Designing a helical minibinder against a bacterial acetyl-CoA synthetase

The target is acetyl-CoA synthetase from Desulfococcus sp. 4484_242, possibly one domain of the full protein.

Target sequence: MKLNLSNADQVRAAFEVIMKNAGKVAPRENIVGTLLSPMVPPGQECIIGMIRDTQFGPVIMFGLGGIFVEVLKDVSFRVAPLADEDIDEMIREIKGYKILTGVRGEKAKDIESIKGVLAKLSEIVIDNPEINELDLNPVIVHEKGLSIVDSRVLIG
Starting binder, a minibinder of 88 residues: GKRKKRERRMRKIKLIFLYNALLSYIRRARRKFPGDKDLEEMEKKAEEQLEEVEDDDADPEELMRLLEELAEELQKHVQKKEKEAKKQ

Backbone model:
Amino acid sequence: MKLNLSNADQVRAAFEVIMKNAGKVAPRENIVGTLLSPMVPPGQECIIGMIRDTQFGPVIMFGLGGIFVEVLKDVSFRVAPLADEDIDEMIREIKGYKILTGVRGEKAKDIESIKGVLAKLSEIVIDNPEINELDLNPVIVHEKGLSIVDSRVLIG
Amino acid sequence: GKRKKRERRMRKIKLIFLYNALLSYIRRARRKFPGDKDLEEMEKKAEEQLEEVEDDDADPEELMRLLEELAEELQKHVQKKEKEAKKQ
Repeated sequence: MKLNLSNADQVRAAFEVIMKNAGKVAPRENIVGTLLSPMVPPGQECIIGMIRDTQFGPVIMFGLGGIFVEVLKDVSFRVAPLADEDIDEMIREIKGYKILTGVRGEKAKDIESIKGVLAKLSEIVIDNPEINELDLNPVIVHEKGLSIVDSRVLIG
Repeated sequence: GKRKKRERRMRKIKLIFLYNALLSYIRRARRKFPGDKDLEEMEKKAEEQLEEVEDDDADPEELMRLLEELAEELQKHVQKKEKEAKKQ
């Protein structure tokens, strides 16, 4: 029995907890229905991800936008494990930070929920070195809470 | 051919990612050792090299070598600074 198999199960369990805390109960349509966007309240689209590099280790990404091709336009990176300062800096340094804090007629988005996901992701990738890539895209950040609409994990 | 063009584009994306990872390490080190001029220079170099990655005339293999050299320089410098801090 290999540690990699046990860690993969732990990663899947951690992802399920994250998805459940987003307040989403998936019906059978949810195999197709990670695209049940009409059931998700409106909010600011974000991407959160990790790519493990053999030299630098796990690098965590945060950005505004809806698709990975555009993530390089307004993205911040930090190497895990993330200290609180790393998380604060990641969020504050993106160009669109003001959108999150609320501008002209729009309420602030739940930045603390973003911090929570980043902190948990940091723990998961440190505890599970077999994870090579992880992608939460899109993440919809609401005034209260967030919804992880789609996720992908590459183990190997 | 088209295969070489795709490989070159993927190398560019990887370089962008790796330079941002290197910058994350340098900035963390600068927080630990504020005022260190060598770390300031390393950050400036990494930022300049990251800008070069977007240049169509850039050589991705040369930028990868420069990245690796800067990463080694950073590692050696931080190890030396941490050893000096332990001795007070």

Structures and outcomes alike are computed: a structure prediction model's view of the interface, not a laboratory assay, decides whether each change counts as better or worse.

The first design made two substitutions in the binder's first helix, F17N and N20S, and together they were predicted to be deleterious relative to the starting design. In the starting design, the binder's F17 lay against I51, V59, M61 and F77 of the target, a nonpolar group, and N20 also touched F77. With N17 and S20 in place, the model no longer gave a placement of the binder that could be trusted, so no new contacts can be read. A likely reason is that asparagine, being polar, is a poor partner for the greasy surface that F17 had covered. The two changes were made together, so their shares cannot be separated. The starting design remained the best so far.

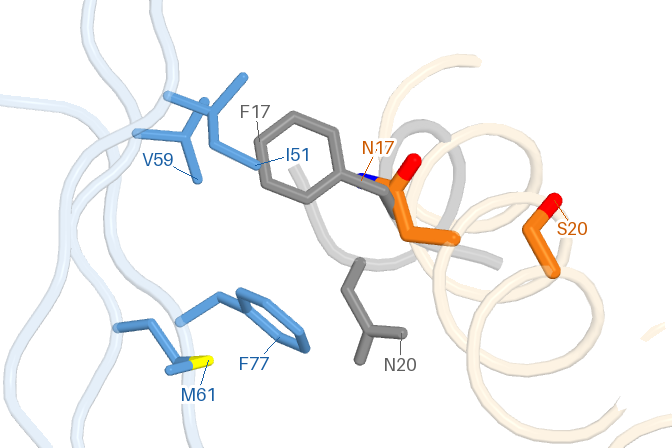
F17N and N20S beside target residues I51, V59, M61 and F77, with the old side chains in gray, the new ones in orange and the target in blue. Each close-up shows one of several predicted models, with close polar atoms joined by dashes; a bond that most other predictions lack is treated as absent in the text.

The next design also changed two positions on the first helix, F17I and Y25L, and the pair was predicted to be beneficial. I17 kept its contacts with the target's I51 and F77 but lost those with V59 and M61. At position 25, the tyrosine had made a hydrogen bond to the backbone of F56 while resting on F56 and V79; the leucine gave up the hydrogen bond and kept both nonpolar contacts. Elsewhere, the binder's I13 now reached L72. One inference is that aliphatic side chains suit this nonpolar surface well enough to make up for the lost hydrogen bond, though the pair does not show which substitution mattered more. This design became the best so far, and both changes were carried forward.

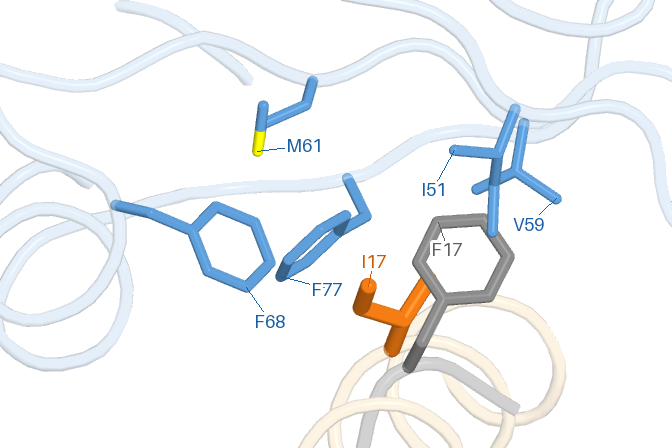
F17I on the binder's first helix, near target residues I51, V59, M61, F68 and F77.

A71I enlarged a small residue on the binder's third helix, and it was predicted to be deleterious. A71 had rested against the target's F56, and I71 still did. The binder's I17 even picked up a contact with V59. The listed contacts therefore do not account for the loss; perhaps the extra bulk was hard to accommodate beside F56. The best design so far kept its alanine.

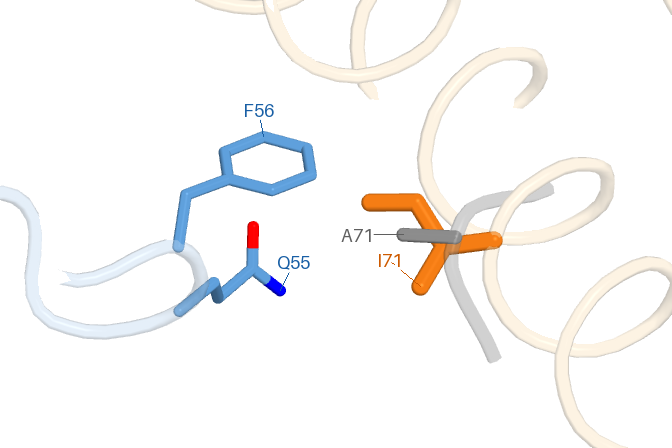
A71I on the binder's third helix, with target residues Q55 and F56.

L22Y, back on the first helix, put an aromatic ring with a hydroxyl group in place of an aliphatic side chain. It was predicted to be deleterious. Both L22 and Y22 lay against the target's F56, so the partner did not change, and the contacts give no clear reason for the result. The best design so far was again unchanged.

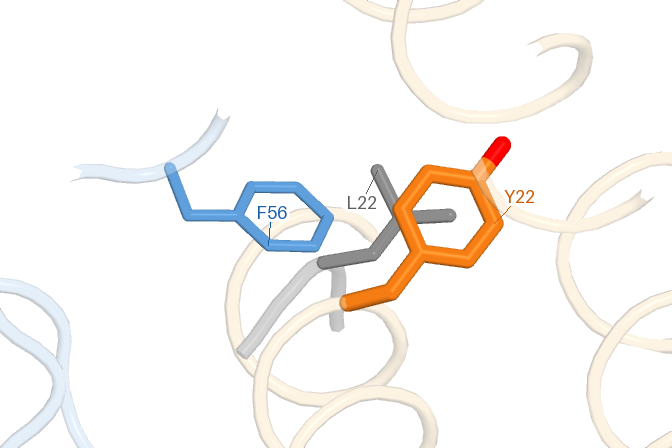
L22Y on the binder's first helix, facing target residue F56.

Two nonpolar swaps on the first helix came next, I13V and L18F, and the combination was predicted to be deleterious. Before the change, I13 touched the target's L72, while L18 sat against D53 and F56. Afterwards V13 met D53 and V59, and F18 met M61, L72, V75 and F77. The binder had settled into a different pose, so these are contacts of a rearranged interface rather than simple replacements. All four side chains are nonpolar, which suggests that size and shape, not only greasiness, matter here. Neither substitution can be blamed alone, and neither was kept.

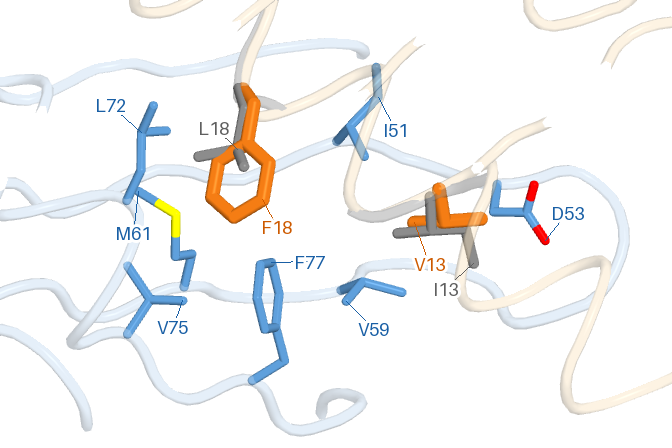
I13V and L18F in the new pose, with the old binder laid over it, near target residues including D53, V59, L72 and F77.

R31A removed a charged side chain further along the first helix, and was predicted to be deleterious. R31 had formed salt bridges with E85, D86 and E89, an acidic stretch of target helix, and had also lain against E85. A31 had no lasting contact with the target, and the binder took up a different pose. The simplest inference is that alanine, with neither charge nor length, cannot replace an arginine that answers several acids. R31 stayed in the best design so far.

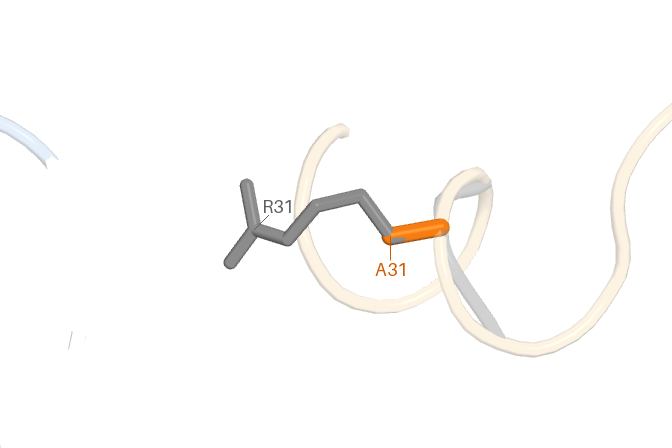
R31A on the binder's first helix, with the old binder laid onto the new pose.

R3M, near the start of the binder, was paired with N20Q in the middle of the first helix, and the two were predicted to be deleterious together. R3 had no steady contact with the target, while N20 touched F77. With both changes made, the model could not place the binder reliably, so there are no dependable contacts to compare. Glutamine keeps the amide group of asparagine but is longer, and that length may fit poorly beside F77; the change at R3 could equally have contributed. Neither substitution was carried forward.

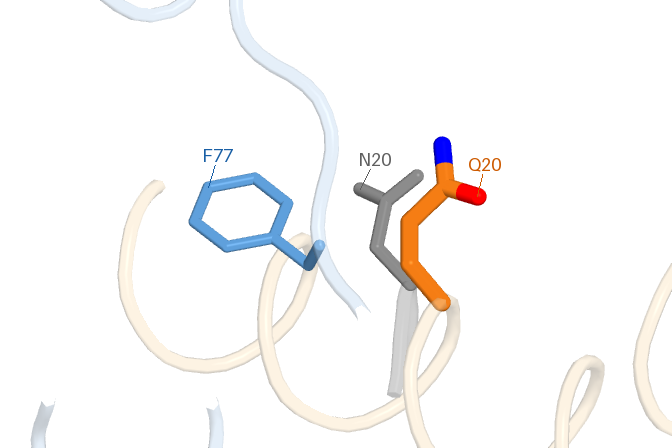
N20Q on the binder's first helix, near target residue F77.

R28K exchanged one positively charged residue for another on the first helix, and was predicted to be strongly beneficial. R28 had made a hydrogen bond to the backbone of the target's V79 and a salt bridge with D86. K28 kept both, added a hydrogen bond to the backbone of P81, and lay against V79. Nearby, the binder's S24 gained a hydrogen bond to the backbone of V79 and contact with its side chain. The binder's R27, however, now sat close to the target's R78, two like charges side by side. A reasonable inference is that lysine keeps the positive charge D86 calls for while its slimmer end fits better among these neighbors. R28K joined the best design so far.

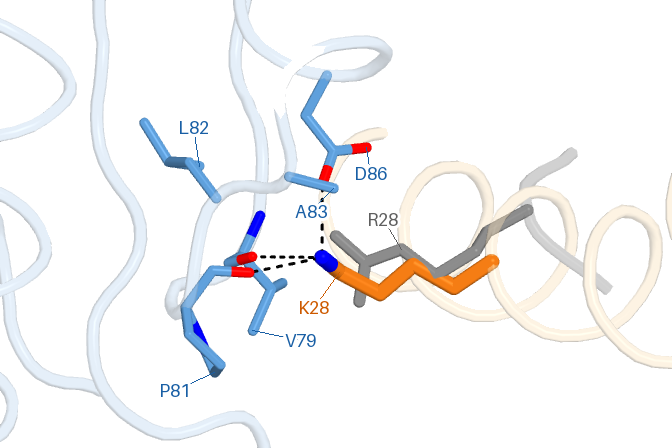
R28K on the binder's first helix, with target residues V79, P81, L82, A83 and D86.

E69K reversed a charge on the third helix and was predicted to be neutral. Neither E69 nor K69 had a steady contact with the target, which fits the lack of effect. The best design so far kept E69.

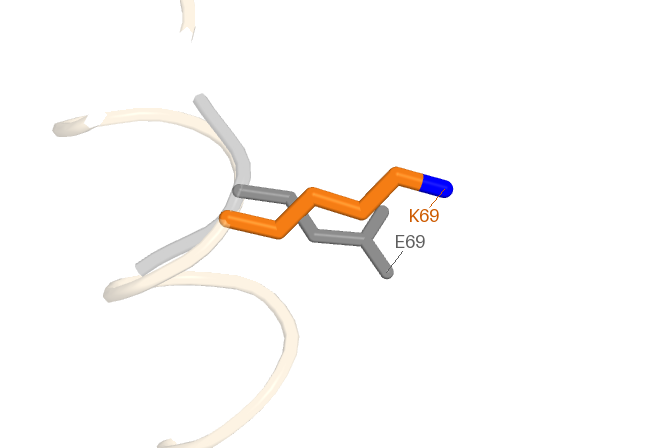
E69K on the binder's third helix.

R27Y replaced a positive charge on the first helix with an aromatic ring, and was predicted to be beneficial. R27 had been close to the target's R78, where like charges would be expected to repel. Y27 instead lay against R78. Removing the repulsion is a plausible reason for the gain, and a flat aromatic ring is also a good surface for an arginine side chain to rest on. Y27 was carried forward in the new best design so far.

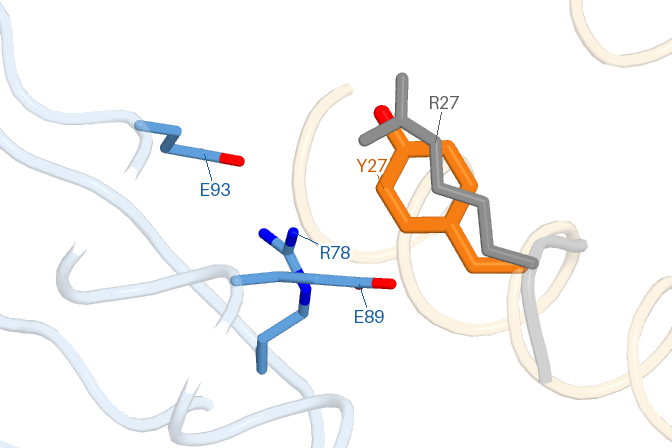
R27Y on the binder's first helix, with target residues R78, E89 and E93.

A58P placed a proline in the loop before the third helix, and was predicted to be neutral. Neither residue had a steady contact with the target. Proline stiffens a chain, but at this loop position that made no appreciable difference. A58 was retained.

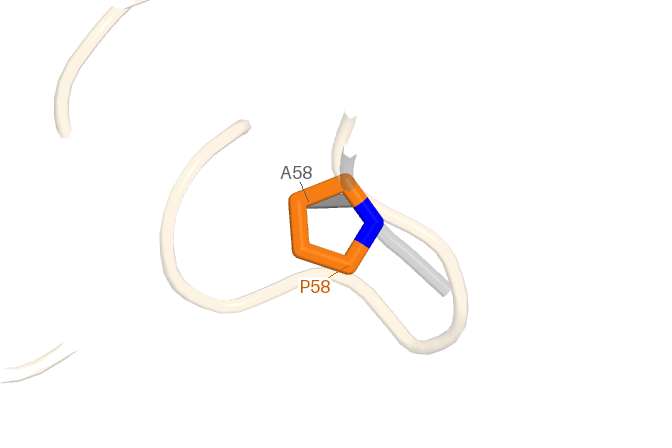
A58P in a loop of the binder.

Q75A shortened a polar side chain on the third helix, and was predicted to be strongly deleterious. Neither Q75 nor A75 held a steady contact with the target, yet the binder shifted in its modelled pose. The contacts do not explain so large an effect; it may arise within the binder itself. Q75 stayed.

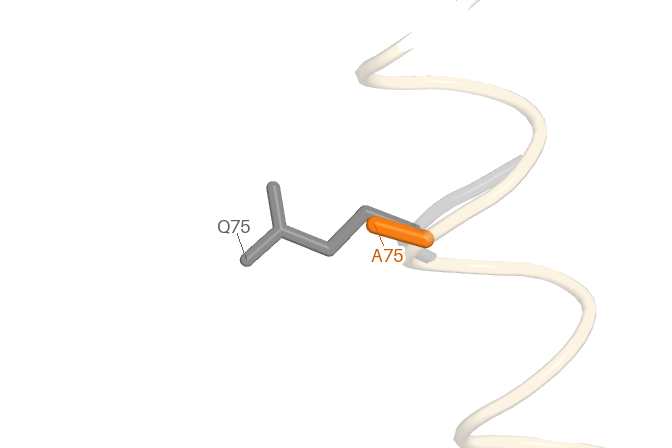
Q75A on the binder's third helix.

E7A and K14Y, both on the first helix, were predicted to be strongly deleterious as a pair. Neither E7 nor K14 had a steady contact with the target beforehand. A7 made none either, but Y14 formed a hydrogen bond to the target's D53. That new bond evidently did not rescue the design, and the contacts do not say which substitution did the harm. Both were dropped.

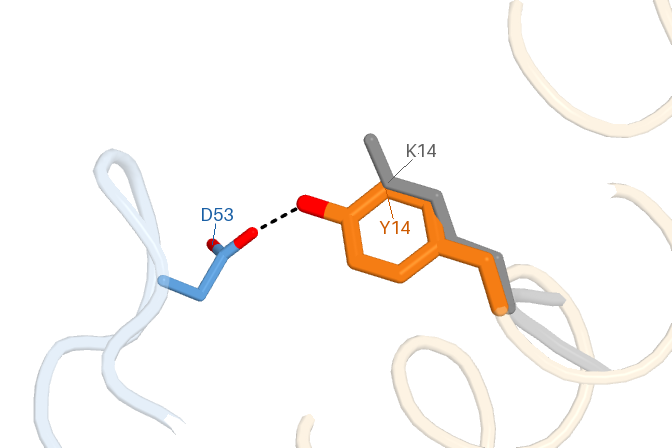
K14Y on the binder's first helix, with target residue D53.

R9M joined K14Y in another double substitution on the same helix, and this pair was predicted to be deleterious. R9 had been without a steady target contact, and so was M9. Y14 again made a hydrogen bond to D53, and again the gain of a contact did not bring a better design. Since K14Y has appeared only with a partner, its own effect remains unknown. The best design so far did not change.

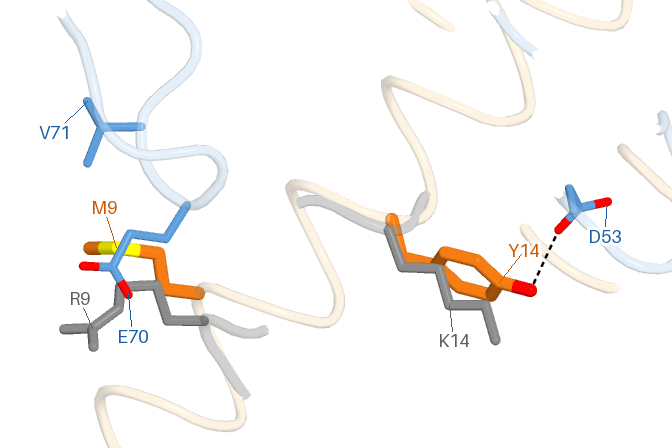
K14Y and R9M on the binder's first helix, near target residues D53, E70 and V71.

L22Y returned, now in a binder that also carried K28 and Y27, and this time was predicted to be neutral. As before, both leucine and tyrosine lay against the target's F56. The same substitution had been unfavorable in the earlier background, so its effect seems to depend on the surroundings, though the contacts do not show how. L22 was kept.

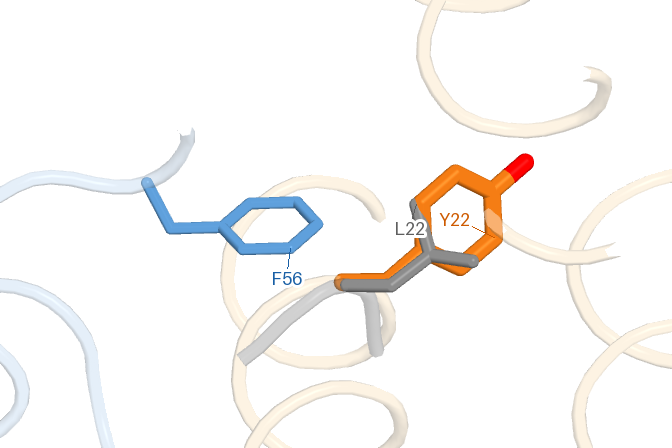
L22Y on the binder's first helix, facing target residue F56.

L25M exchanged one nonpolar side chain for another of similar size on the first helix, and was predicted to be strongly deleterious. L25 had rested on the target's F56 and V79. With M25, the model lost a dependable placement of the binder, so the new contacts cannot be judged. Methionine is more flexible than leucine, which may make it a less settled partner for these two residues, but that is only a tentative explanation.

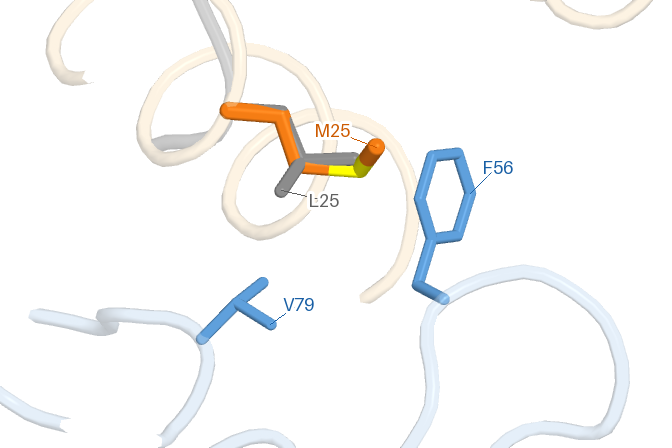
L25M laid onto the earlier design's pose, with target residues F56 and V79.

The best design overall is therefore the one that carries F17I, Y25L, R28K and R27Y. It is predicted to be strongly improved over the starting design, and its interface is modelled with confidence.

Final binder: GKRKKRERRMRKIKLIILYNALLSLIYKARRKFPGDKDLEEMEKKAEEQLEEVEDDDADPEELMRLLEELAEELQKHVQKKEKEAKKQ

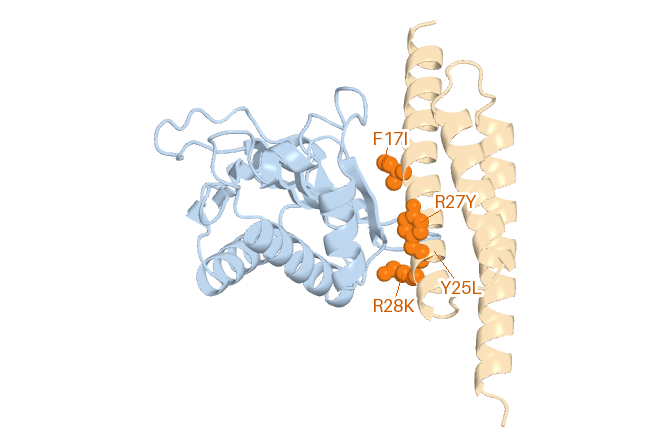
The whole final complex, with the target in pale blue, the binder in pale orange and the side chains that differ from the start shown as orange spheres.

The predictions favor a binder that lays its first helix across this target and matches each part of the surface with a different chemistry. Toward the target's I51, F56, F77 and V79, they favor nonpolar side chains: I17, L18, L22 and L25, with I13 reaching L72. Shape counts as well as greasiness, since methionine did badly at position 25 and the paired changes at 13 and 18 also lost ground. Isoleucine at 17 came in with leucine at 25, so their separate merits are unproven; asparagine at 17 was tried only alongside a change at N20. N20 itself, which touches F77, is best left alone for now, although both of its replacements were tested with partners.

Toward the acidic target residues E85, D86 and E89, the predictions favor positive charge. K28 pairs with D86 and also bonds to the backbone of V79 and P81, and it was preferred to arginine; R31 should keep its charge and reach. Beside the target's R78, an aromatic tyrosine at 27 is preferred to another positive charge. S24, never varied, adds a hydrogen bond to the backbone of V79.

On the third helix, A71 should stay small where it meets F56, and Q75 should be kept even though it touches nothing on the target. Positions without contacts are not automatically free: E69 and A58 tolerated the changes tried, but Q75 did not. Nor is a new hydrogen bond a gain in itself, as the designs with tyrosine at 14 suggest.